Engineer: The target is an acyl carrier protein from Psychroflexus, possibly just one domain of it. The site is a largely hydrophobic helical surface, flanked by an acidic loop and a lysine. The binder is an antibody Fv, numbered sequentially along each chain.

The target sequence is: MKDKLIEEFKDILELEDETIEAESNFRDYDDWDSIAALSVMAYLDSEFNFSIKAEDFKQINTINQLVALMNKNA

The starting design is: VH: QVQLQESGGDLVKPGGSLRLSCAASGFTYSDSKENWVRQAPGKGLEWLSSIDTLIDRINYADSVKGRFTISRDNAKNSLYLQMNSLRAEDTAVYYCARRDLSIYDPEPKEYWGQGTLVTVSS VL: QSALTQPPSASGSPGQSVTISCTGTSSEMGSDVYLSWYQQHPGKAPKLMIYEVSKRPSGVPDRFSGSKSGNTASLTVSGLQAEDEADYFCSSRNSKSLQVFGGGTKLTVL

Modelled complex:
């Protein structure tokens, strides 16, 4: 789960030569925007059958927080 | 059906202030990205500012930062642009534009108003 | 000033094809997701014609097509019709994630 999310965030944020740390605030990346947010939310639904509400997603800043939310509601 | 209508364009002197409104009709509850874009007479399009409800972000172009303030009233489904310290180069038609944000529609639904004219002249 | 470079004008006869170019820096043109084309008729608001380099919204004829090679995007209008006479703007996102427009191309149908 976590490794797949890291690769997907890396792809969405266009981090060709670097990876994103699961503890990093992904909202601080220059490429973070509403299209990136929609892409992540769609990925959770398609890959993990996890339908996150926009309100709940707005409270998430790191991949570790996202994994914790998904595990709590799995 | 969503329609956008700008209002508040007027003739104003340099240094003055003006508030533009953009009323949306055709009710929707989705998150959105809403923008102000202007076009000076005979010139191209210039993006000015956006408000994005999905990621809670407001952005401004360098040309207007510190002088213009974007805001939204969710109850009235309206977007605003407060323009202060107006200059002659701010003379333009001002458009509002809206993109609805939803994972269930892969095609962007983008809407534009008809524009409102702002003239800054002595 | 516009961030993206377009020719100021283009022309073609009915039935012909015309291609309009749009060139930016590598940071402006590095992402396909935000590369869009707009059509604007006189006195009207812009209309989205192409998004994500080459995708057409519903209702846009397939004679409008888009492509990108390196830092140059292209809009091709095939089978030119009189109603295609308009201004065309490319749009992308700069390194600060802000929207930018090209200077526009006036397309004349002869």
């Amino acid at each position: 789960m976590k490794d797949k999310l890291i690769e997907e965030f890396k792809d969405i944020l266009e981090l060709e030569d670097e990876t994103i740390e699961a503890e990093s605030n992904f909202r601080d990346y220059d490429d973070w925007d509403s299209i990136a947010a929609l892409s992540v939310m769609a990925y959770l639904d398609s890959e993990f059958n996890f339908s996150i509400k926009a309100e709940d997603f707005k409270q998430i800043n790191t991949i570790n927080q996202l994994v914790a939310l998904m595990n709590k509601n799995a | 059906q969503v329609q956008l209508q700008e209002s508040g364009g007027d003739l104003v002197k340099p240094g003055g202030s003006l508030r533009l409104s953009c009323a949306a009709s055709g009710f929707t509850y989705s998150d959105s990205k809403e923008n102000w874009v202007r076009q000076a007479p005979g010139k191209g399009l210039e993006w000015l500012s956006s408000i994005d409800t999905l990621i809670d972000r407001i952005n401004y172009a360098d040309s207007v930062k510190g002088r213009f303030t974007i805001s939204r009233d969710n109850a009235k489904n309206s977007l605003y642009l407060q323009m202060n310290s107006l200059r002659a180069e701010d003379t333009a038609v001002y458009y509002c534009a809206r993109r609805d944000l939803s994972i269930y529609d892969p095609e962007p639904k983008e809407y534009w108003g008809q524009g409102t004219l702002v003239t800054v002249s002595s | 000033q516009s961030a993206l470079t377009q020719p100021p004008s283009a022309s073609g006869s009915p039935g012909q094809s015309v291609t309009i170019s749009c060139t930016g820096t590598s940071s402006e043109m590095g992402s396909d997701v935000y590369l869009s084309w707009y059509q604007q008729h006189p006195g009207k608001a812009p209309k989205l014609m192409i998004y994500e380099v080459s995708k057409r919204p519903s209702g846009v004829p397939d004679r409008f097509s888009g492509s990108k090679s390196g830092n140059t995007a292209s809009l091709t209008v095939s089978g030119l019709q009189a109603e295609d006479e308009a201004d065309y703007f490319c749009s992308s996102r700069n390194s600060k994630s802000l929207q930018v427009f090209g200077g526009g191309t006036k397309l004349t149908v002869l």

How does it sit on the target?

Analyst: All structures and outcomes here are inferred by computation, not observed. Heavy-chain Leu54, Ile55, Leu101 and Ile103 cover the target from Trp32 to Ala42, while light-chain Val33 and Tyr34 rest against target Ile35. Light-chain Arg93 pairs with target Asp31 and Asp33, and heavy-chain Asp31 with target Lys58.

Engineer: What does heavy-chain Ser102Asp do?

Analyst: Predicted binding is essentially unchanged, so the starting design remains the best so far. This CDR-H3 position only grazes target Leu38, as serine or as aspartate. The new charge probably stays exposed to water, where it costs little.

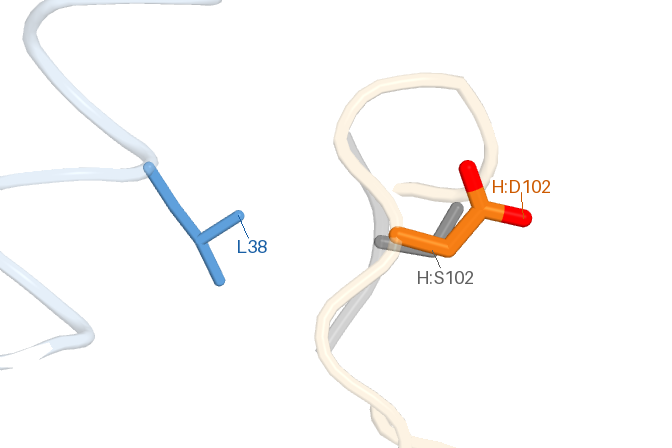
Heavy-chain Ser102Asp beside target Leu38, with the old side chain gray, the new one orange and target residues blue. The close-ups each come from a single predicted structure, whose polar contacts are dashed; the description keeps to bonds found in a majority of the models.

Engineer: What about heavy-chain Arg57Lys with light-chain Tyr34Phe?

Analyst: The pair is predicted to destabilize the complex. Arg57, in CDR-H2, hydrogen-bonds to the backbone of target Arg27 and Trp32 and lies against Trp32. Tyr34, in CDR-L1, hydrogen-bonds to target Asp33 and packs against it and Ile35. Lysine lacks arginine's flat, multi-donor tip, and phenylalanine lacks the hydroxyl. Either loss could matter, but the variant has no reliable pose to check this against.

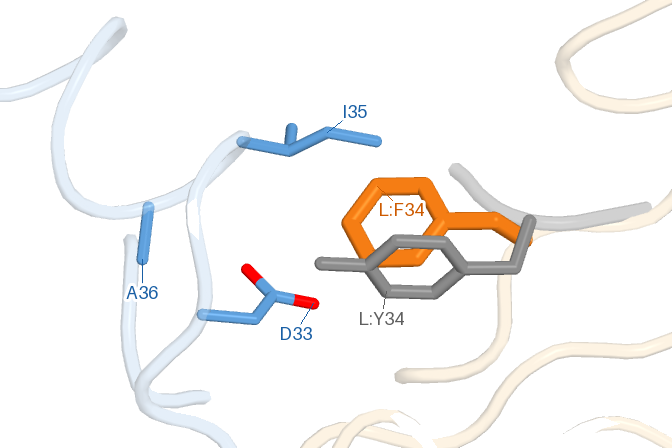
Light-chain Tyr34Phe, overlaid on the earlier pose, with target Asp33, Ile35 and Ala36.

Engineer: And light-chain Ser31Gln with Tyr34Val?

Analyst: That is computed to be unfavorable, and its placement is uncertain. Ser31 only brushes target Glu14, so it has little to lose, whereas valine removes both the ring and the hydroxyl that Tyr34 offers target Ile35 and Asp33. The tyrosine is the likelier cause, though neither change appears alone.

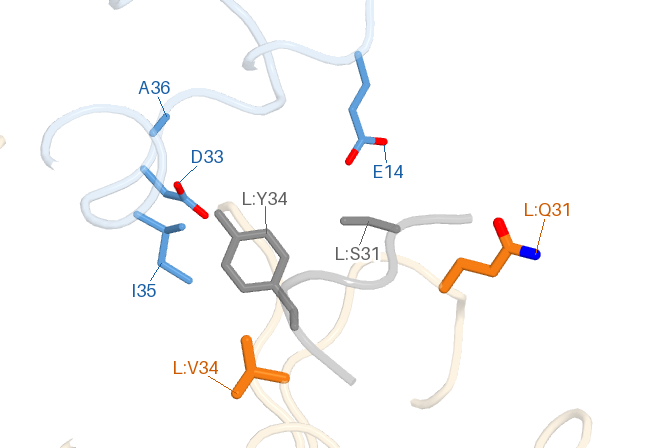
Light-chain Tyr34Val and Ser31Gln with target Glu14, Asp33, Ile35 and Ala36.

Engineer: How does heavy-chain Thr53Val fare?

Analyst: It is far less likely to bind, by the model, and no dependable pose emerges. Thr53 hydrogen-bonds to target Lys58 through its backbone, which valine also has, so the contacts don't explain the drop. Perhaps the threonine hydroxyl helps hold CDR-H2 in shape.

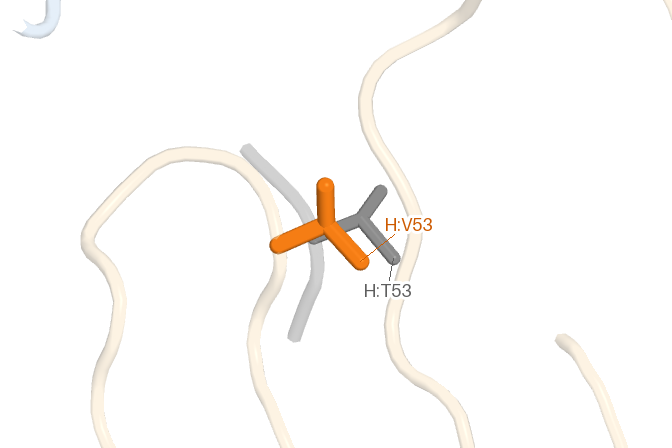
Heavy-chain Thr53Val, with no target residue near enough to draw.

Engineer: Take heavy-chain Leu101Ile with light-chain Arg93Gly.

Analyst: Together they are predicted to destabilize the complex severely. Leu101, in CDR-H3, sits against target Ser34 and Leu38, and isoleucine branches closer to the backbone, which may spoil that fit. Glycine removes the side chain with which Arg93, in CDR-L3, forms salt bridges to target Asp31 and Asp33. The new arrangement is unresolved, and the blame can't be divided.

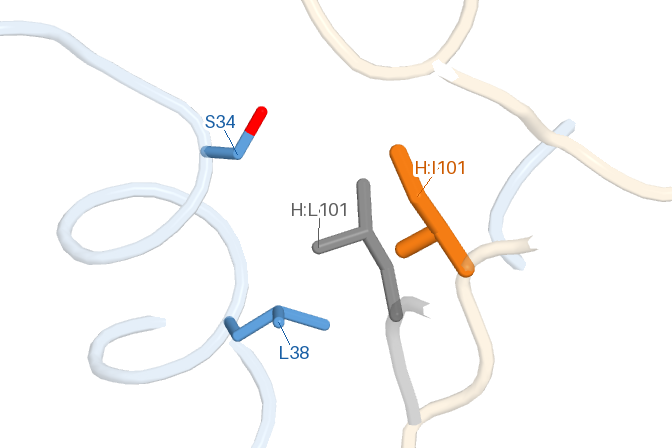
Heavy-chain Leu101Ile with target Ser34 and Leu38.

Engineer: What happens with heavy-chain Leu54Phe?

Analyst: This change is computed to be unfavorable. Leu54, in CDR-H2, nestles against Ser34, Ala37 and Leu38 on the target helix. Phenylalanine is also hydrophobic, so the trouble is probably its larger, rigid ring, although the model can't place the variant with confidence.

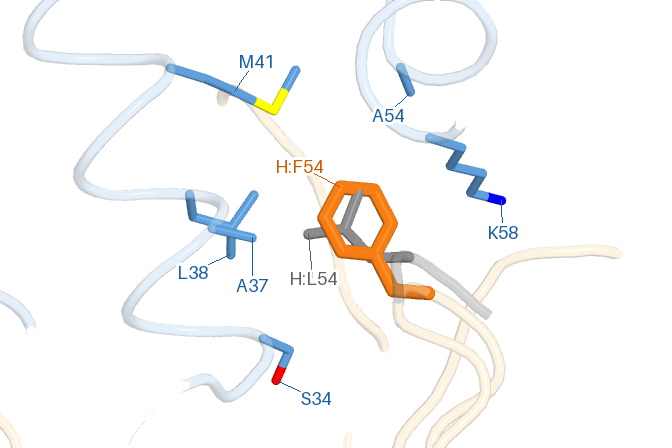
Heavy-chain Leu54Phe with target residues including Ser34, Ala37 and Leu38.

Engineer: And heavy-chain Leu54Ser with Arg57Lys?

Analyst: By the model, this variant is much less likely to bind, and its pose is unreliable. Small, polar serine would leave target Ala37 and Leu38 poorly covered, while lysine may not reproduce arginine's backbone hydrogen bonds. The changes aren't separated, but the result fits position 54 needing a hydrophobic side chain of about leucine's size.

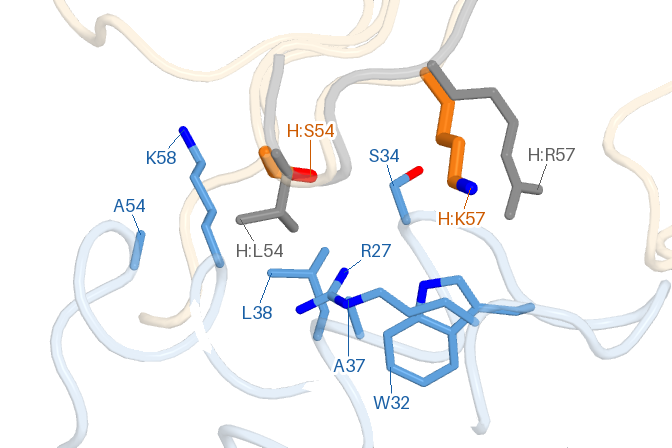
Heavy-chain Leu54Ser and Arg57Lys, overlaid on the earlier pose, with target residues including Arg27, Trp32, Ala37 and Leu38.

Engineer: What of heavy-chain Leu101Trp with light-chain Ser95Arg?

Analyst: The combination is computed to be strongly unfavorable. Tryptophan may be too bulky for leucine's place against target Ser34 and Leu38. Ser95, in CDR-L3, makes only glancing contact with target Asp30. Arginine might suit that acidic neighborhood or crowd it, and without a trustworthy pose the question stays open.

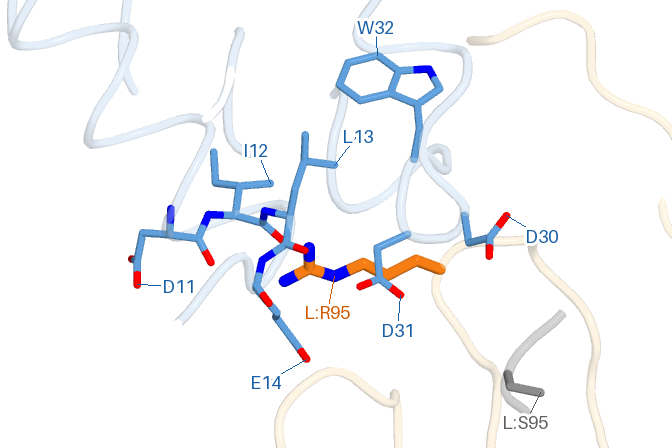
Light-chain Ser95Arg, overlaid on the earlier pose, with target residues including Glu14, Asp30 and Asp31.

Engineer: How about heavy-chain Asp52Pro?

Analyst: It is predicted to destabilize the complex, leaving the binding geometry in doubt. Asp52 hydrogen-bonds to target Ser34. Proline's side chain can't make that bond, and its ring restricts the backbone, so it may also distort CDR-H2.

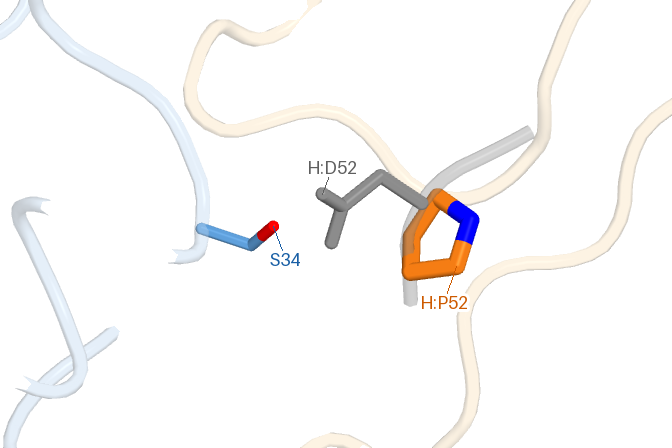
Heavy-chain Asp52Pro, overlaid on the earlier pose, with target Ser34.

Engineer: What comes of heavy-chain Arg99Ile with light-chain Gly30Ser?

Analyst: The effect is computed to be about neutral, and the starting design is still the best so far. Arg99 has only a faint contact with target Ile35, which isoleucine loses. Light-chain position 30 goes from no persistent contact to skimming target Glu14. Both seem marginal to the interface.

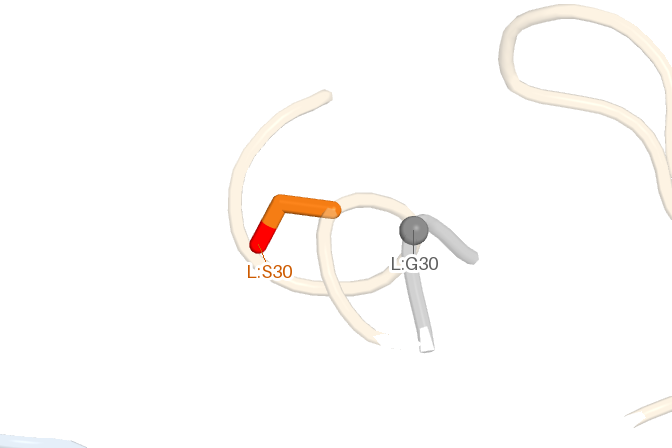
Light-chain Gly30Ser, with no target residue within drawing range.

Engineer: And light-chain Ser31Asn with Ser97Lys?

Analyst: These are predicted to stabilize the complex, and both carry forward into a new best design so far. Asn31 turns a passing contact with target Glu14 into a hydrogen bond. In CDR-L3, Lys97 trades serine's hydrogen bond to the backbone of target Asp30 for a salt bridge with target Asp31. A donor and a positive charge both suit this acidic region, so either could supply the gain.

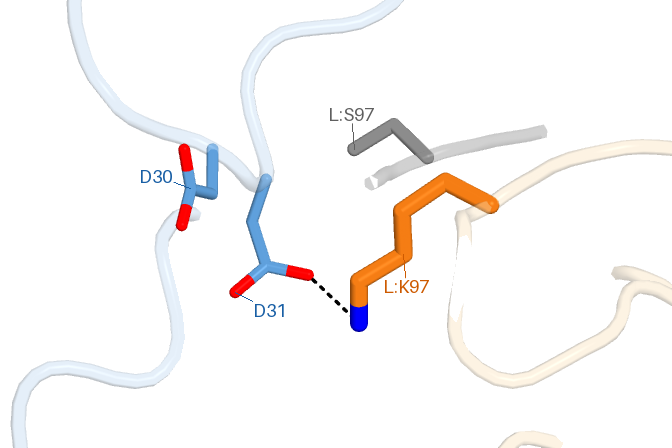
Light-chain Ser97Lys with target Asp30 and Asp31.

Engineer: What does heavy-chain Tyr29Ala do?

Analyst: The variant is more likely to bind, by the model, and becomes the best design so far. Neither tyrosine nor alanine at this CDR-H1 position keeps any contact with the target, so the contacts offer no explanation. Removing the ring may let the loop settle differently.

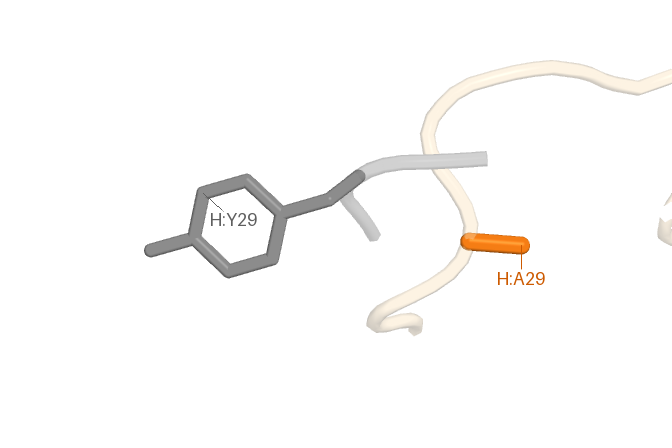
Heavy-chain Tyr29Ala, with the old binder overlaid on the new pose and no target residue close enough to show.

Engineer: Consider heavy-chain Leu54Phe with Leu101Val.

Analyst: That is computed to be highly unfavorable against the best design so far, with no well-defined pose. Both leucines press on target Ser34 and Leu38. Phenylalanine already fares poorly alone, and the shorter valine may add a gap next to it, disturbing the same patch twice.

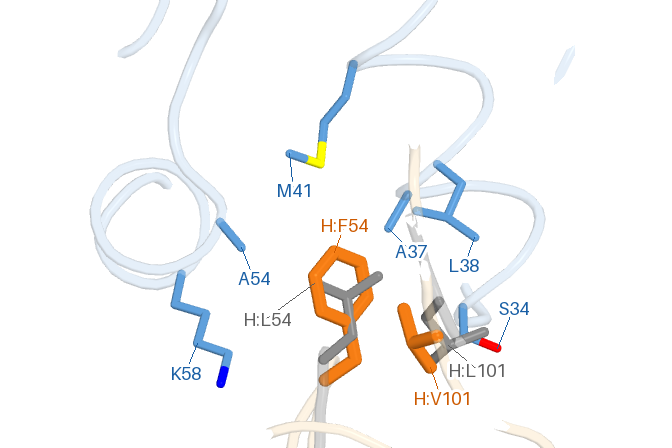
Heavy-chain Leu54Phe and Leu101Val with target residues including Ser34, Ala37 and Leu38.

Engineer: What about heavy-chain Asp31Pro with Lys33Phe?

Analyst: These CDR-H1 changes are predicted to destabilize the complex greatly. Proline gives up the salt bridge to target Lys58 and merely grazes target Ala54, while phenylalanine loses lysine's faint contact with target Ser34. Heavy-chain Asp56 picks up Lys58, but other contacts go: heavy-chain Leu101 with target Ser34, light-chain Asn31 with target Glu14, and light-chain Arg93 with target Asp31. Such scattered losses suggest that the whole binder shifts.

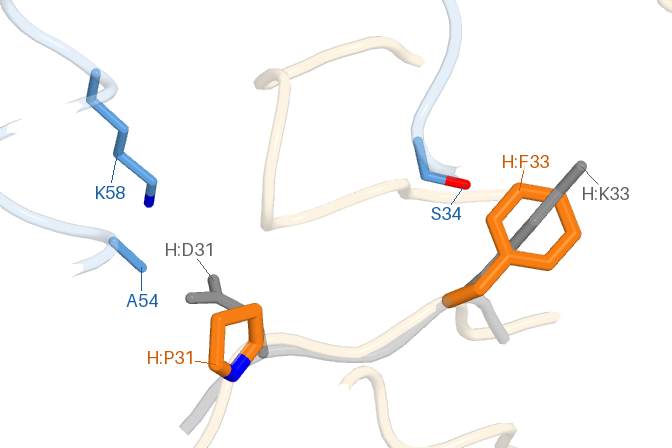
Heavy-chain Asp31Pro and Lys33Phe with target Ser34, Ala54 and Lys58.

Engineer: And heavy-chain Asp31Glu with Glu34Ser?

Analyst: This pair is computed to be favorable, and both changes join the best design so far. Glu31 keeps the salt bridge with target Lys58 and, being one carbon longer, also packs against target Ala54. Heavy-chain position 34 has no lasting target contact before or after. The added packing is a plausible cause, but an indirect effect of the serine can't be excluded.

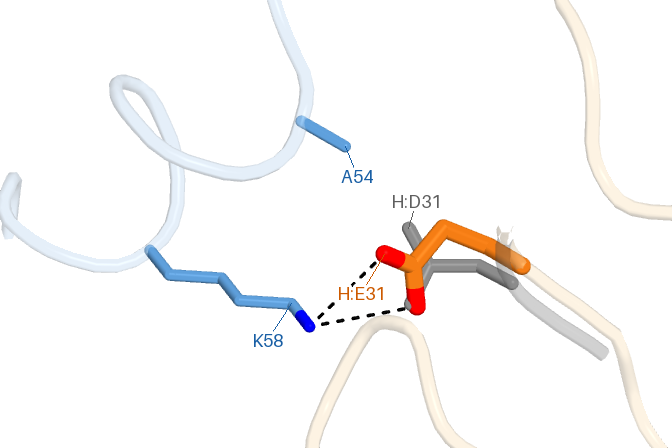
Heavy-chain Asp31Glu with target Ala54 and Lys58.

Engineer: How does heavy-chain Leu101Phe with light-chain Arg93Tyr fare?

Analyst: By the model, it is less likely to bind. Phe101 still lies against target Ser34 and Leu38, but Tyr93 loses both salt bridges, to target Asp31 and Asp33, and finds no steady replacement. That points toward the missing positive charge, without showing that phenylalanine is harmless.

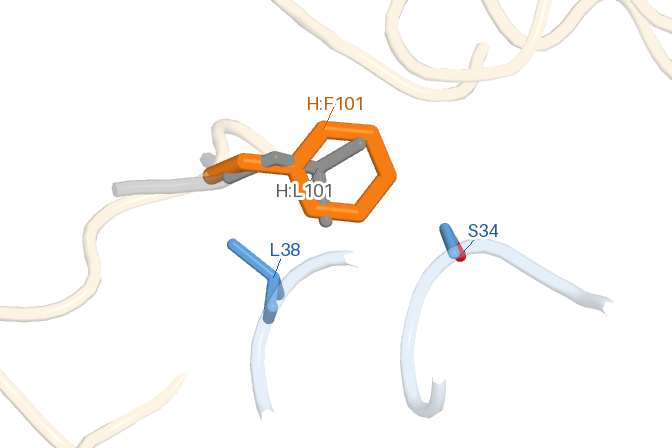
Heavy-chain Leu101Phe with target Ser34 and Leu38.

Engineer: What about light-chain Asn31Ser with Asn94Asp?

Analyst: Predicted stability hardly moves, so neither change is kept. Serine gives up asparagine's packing against target Glu14 but now makes the hydrogen bond too, and position 94 has no regular target contact either way. Asn31 therefore seems dispensable, hinting that light-chain Lys97 matters more in their shared gain.

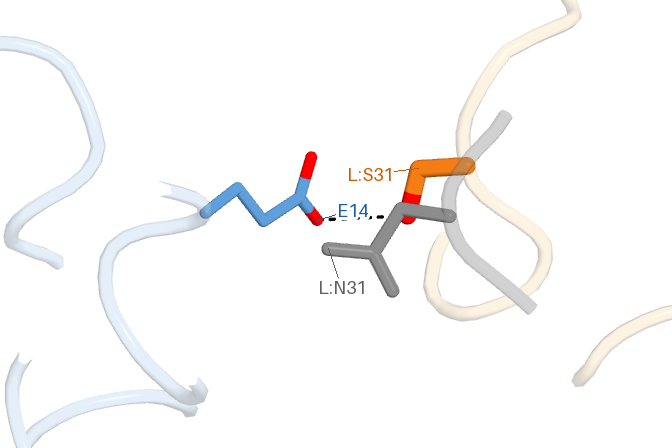
Light-chain Asn31Ser with target Glu14.

Engineer: Which design is best overall?

Analyst: The one carrying heavy-chain Tyr29Ala, Asp31Glu and Glu34Ser with light-chain Ser31Asn and Ser97Lys. It is predicted to bind far better than the starting design, and its modelled interface is confident.

Its sequence is: VH: QVQLQESGGDLVKPGGSLRLSCAASGFTASESKSNWVRQAPGKGLEWLSSIDTLIDRINYADSVKGRFTISRDNAKNSLYLQMNSLRAEDTAVYYCARRDLSIYDPEPKEYWGQGTLVTVSS VL: QSALTQPPSASGSPGQSVTISCTGTSSEMGNDVYLSWYQQHPGKAPKLMIYEVSKRPSGVPDRFSGSKSGNTASLTVSGLQAEDEADYFCSSRNSKKLQVFGGGTKLTVL

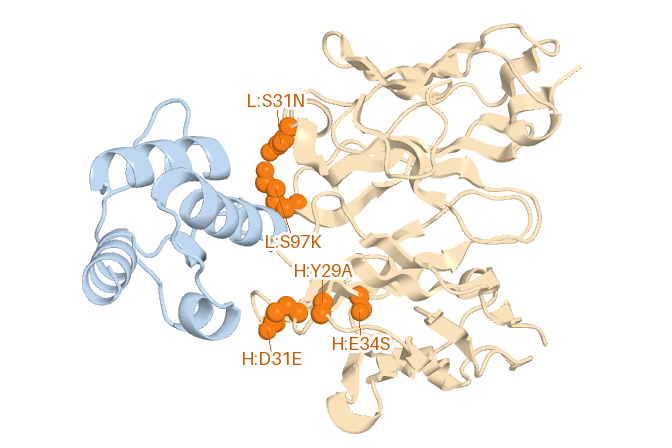
The whole final complex, with the target pale blue, the binder pale orange and side chains that differ from the start as orange spheres.

Engineer: So what does this target want from a binder?

Analyst: At the center, the predictions favor well-fitted aliphatic side chains, with heavy-chain Leu54 and Leu101 over target Ser34 and Leu38. Heavy-chain Ile55 and Ile103 and light-chain Val33 extend that cover, though no variant tests them. Around it they favor hydrogen bonds: heavy-chain Asp52 to target Ser34, heavy-chain Thr53 to target Lys58, heavy-chain Arg57 to the target's Trp32 backbone, and light-chain Tyr34 to target Asp33.

At the edges they favor complementary charge. Light-chain Arg93 and Lys97 meet the acidic loop, heavy-chain Glu31 meets target Lys58, and a small donor at light-chain 31 meets target Glu14. Away from the contacts, they favor alanine over tyrosine at heavy-chain 29.

They argue against resizing the two leucines, putting proline at heavy-chain 31 or 52, removing Arg93's charge, and seemingly mild swaps that drop a hydroxyl from Thr53 or Tyr34. Of these, only heavy-chain Leu54Phe, Thr53Val and Asp52Pro are seen alone, so the other warnings are less certain.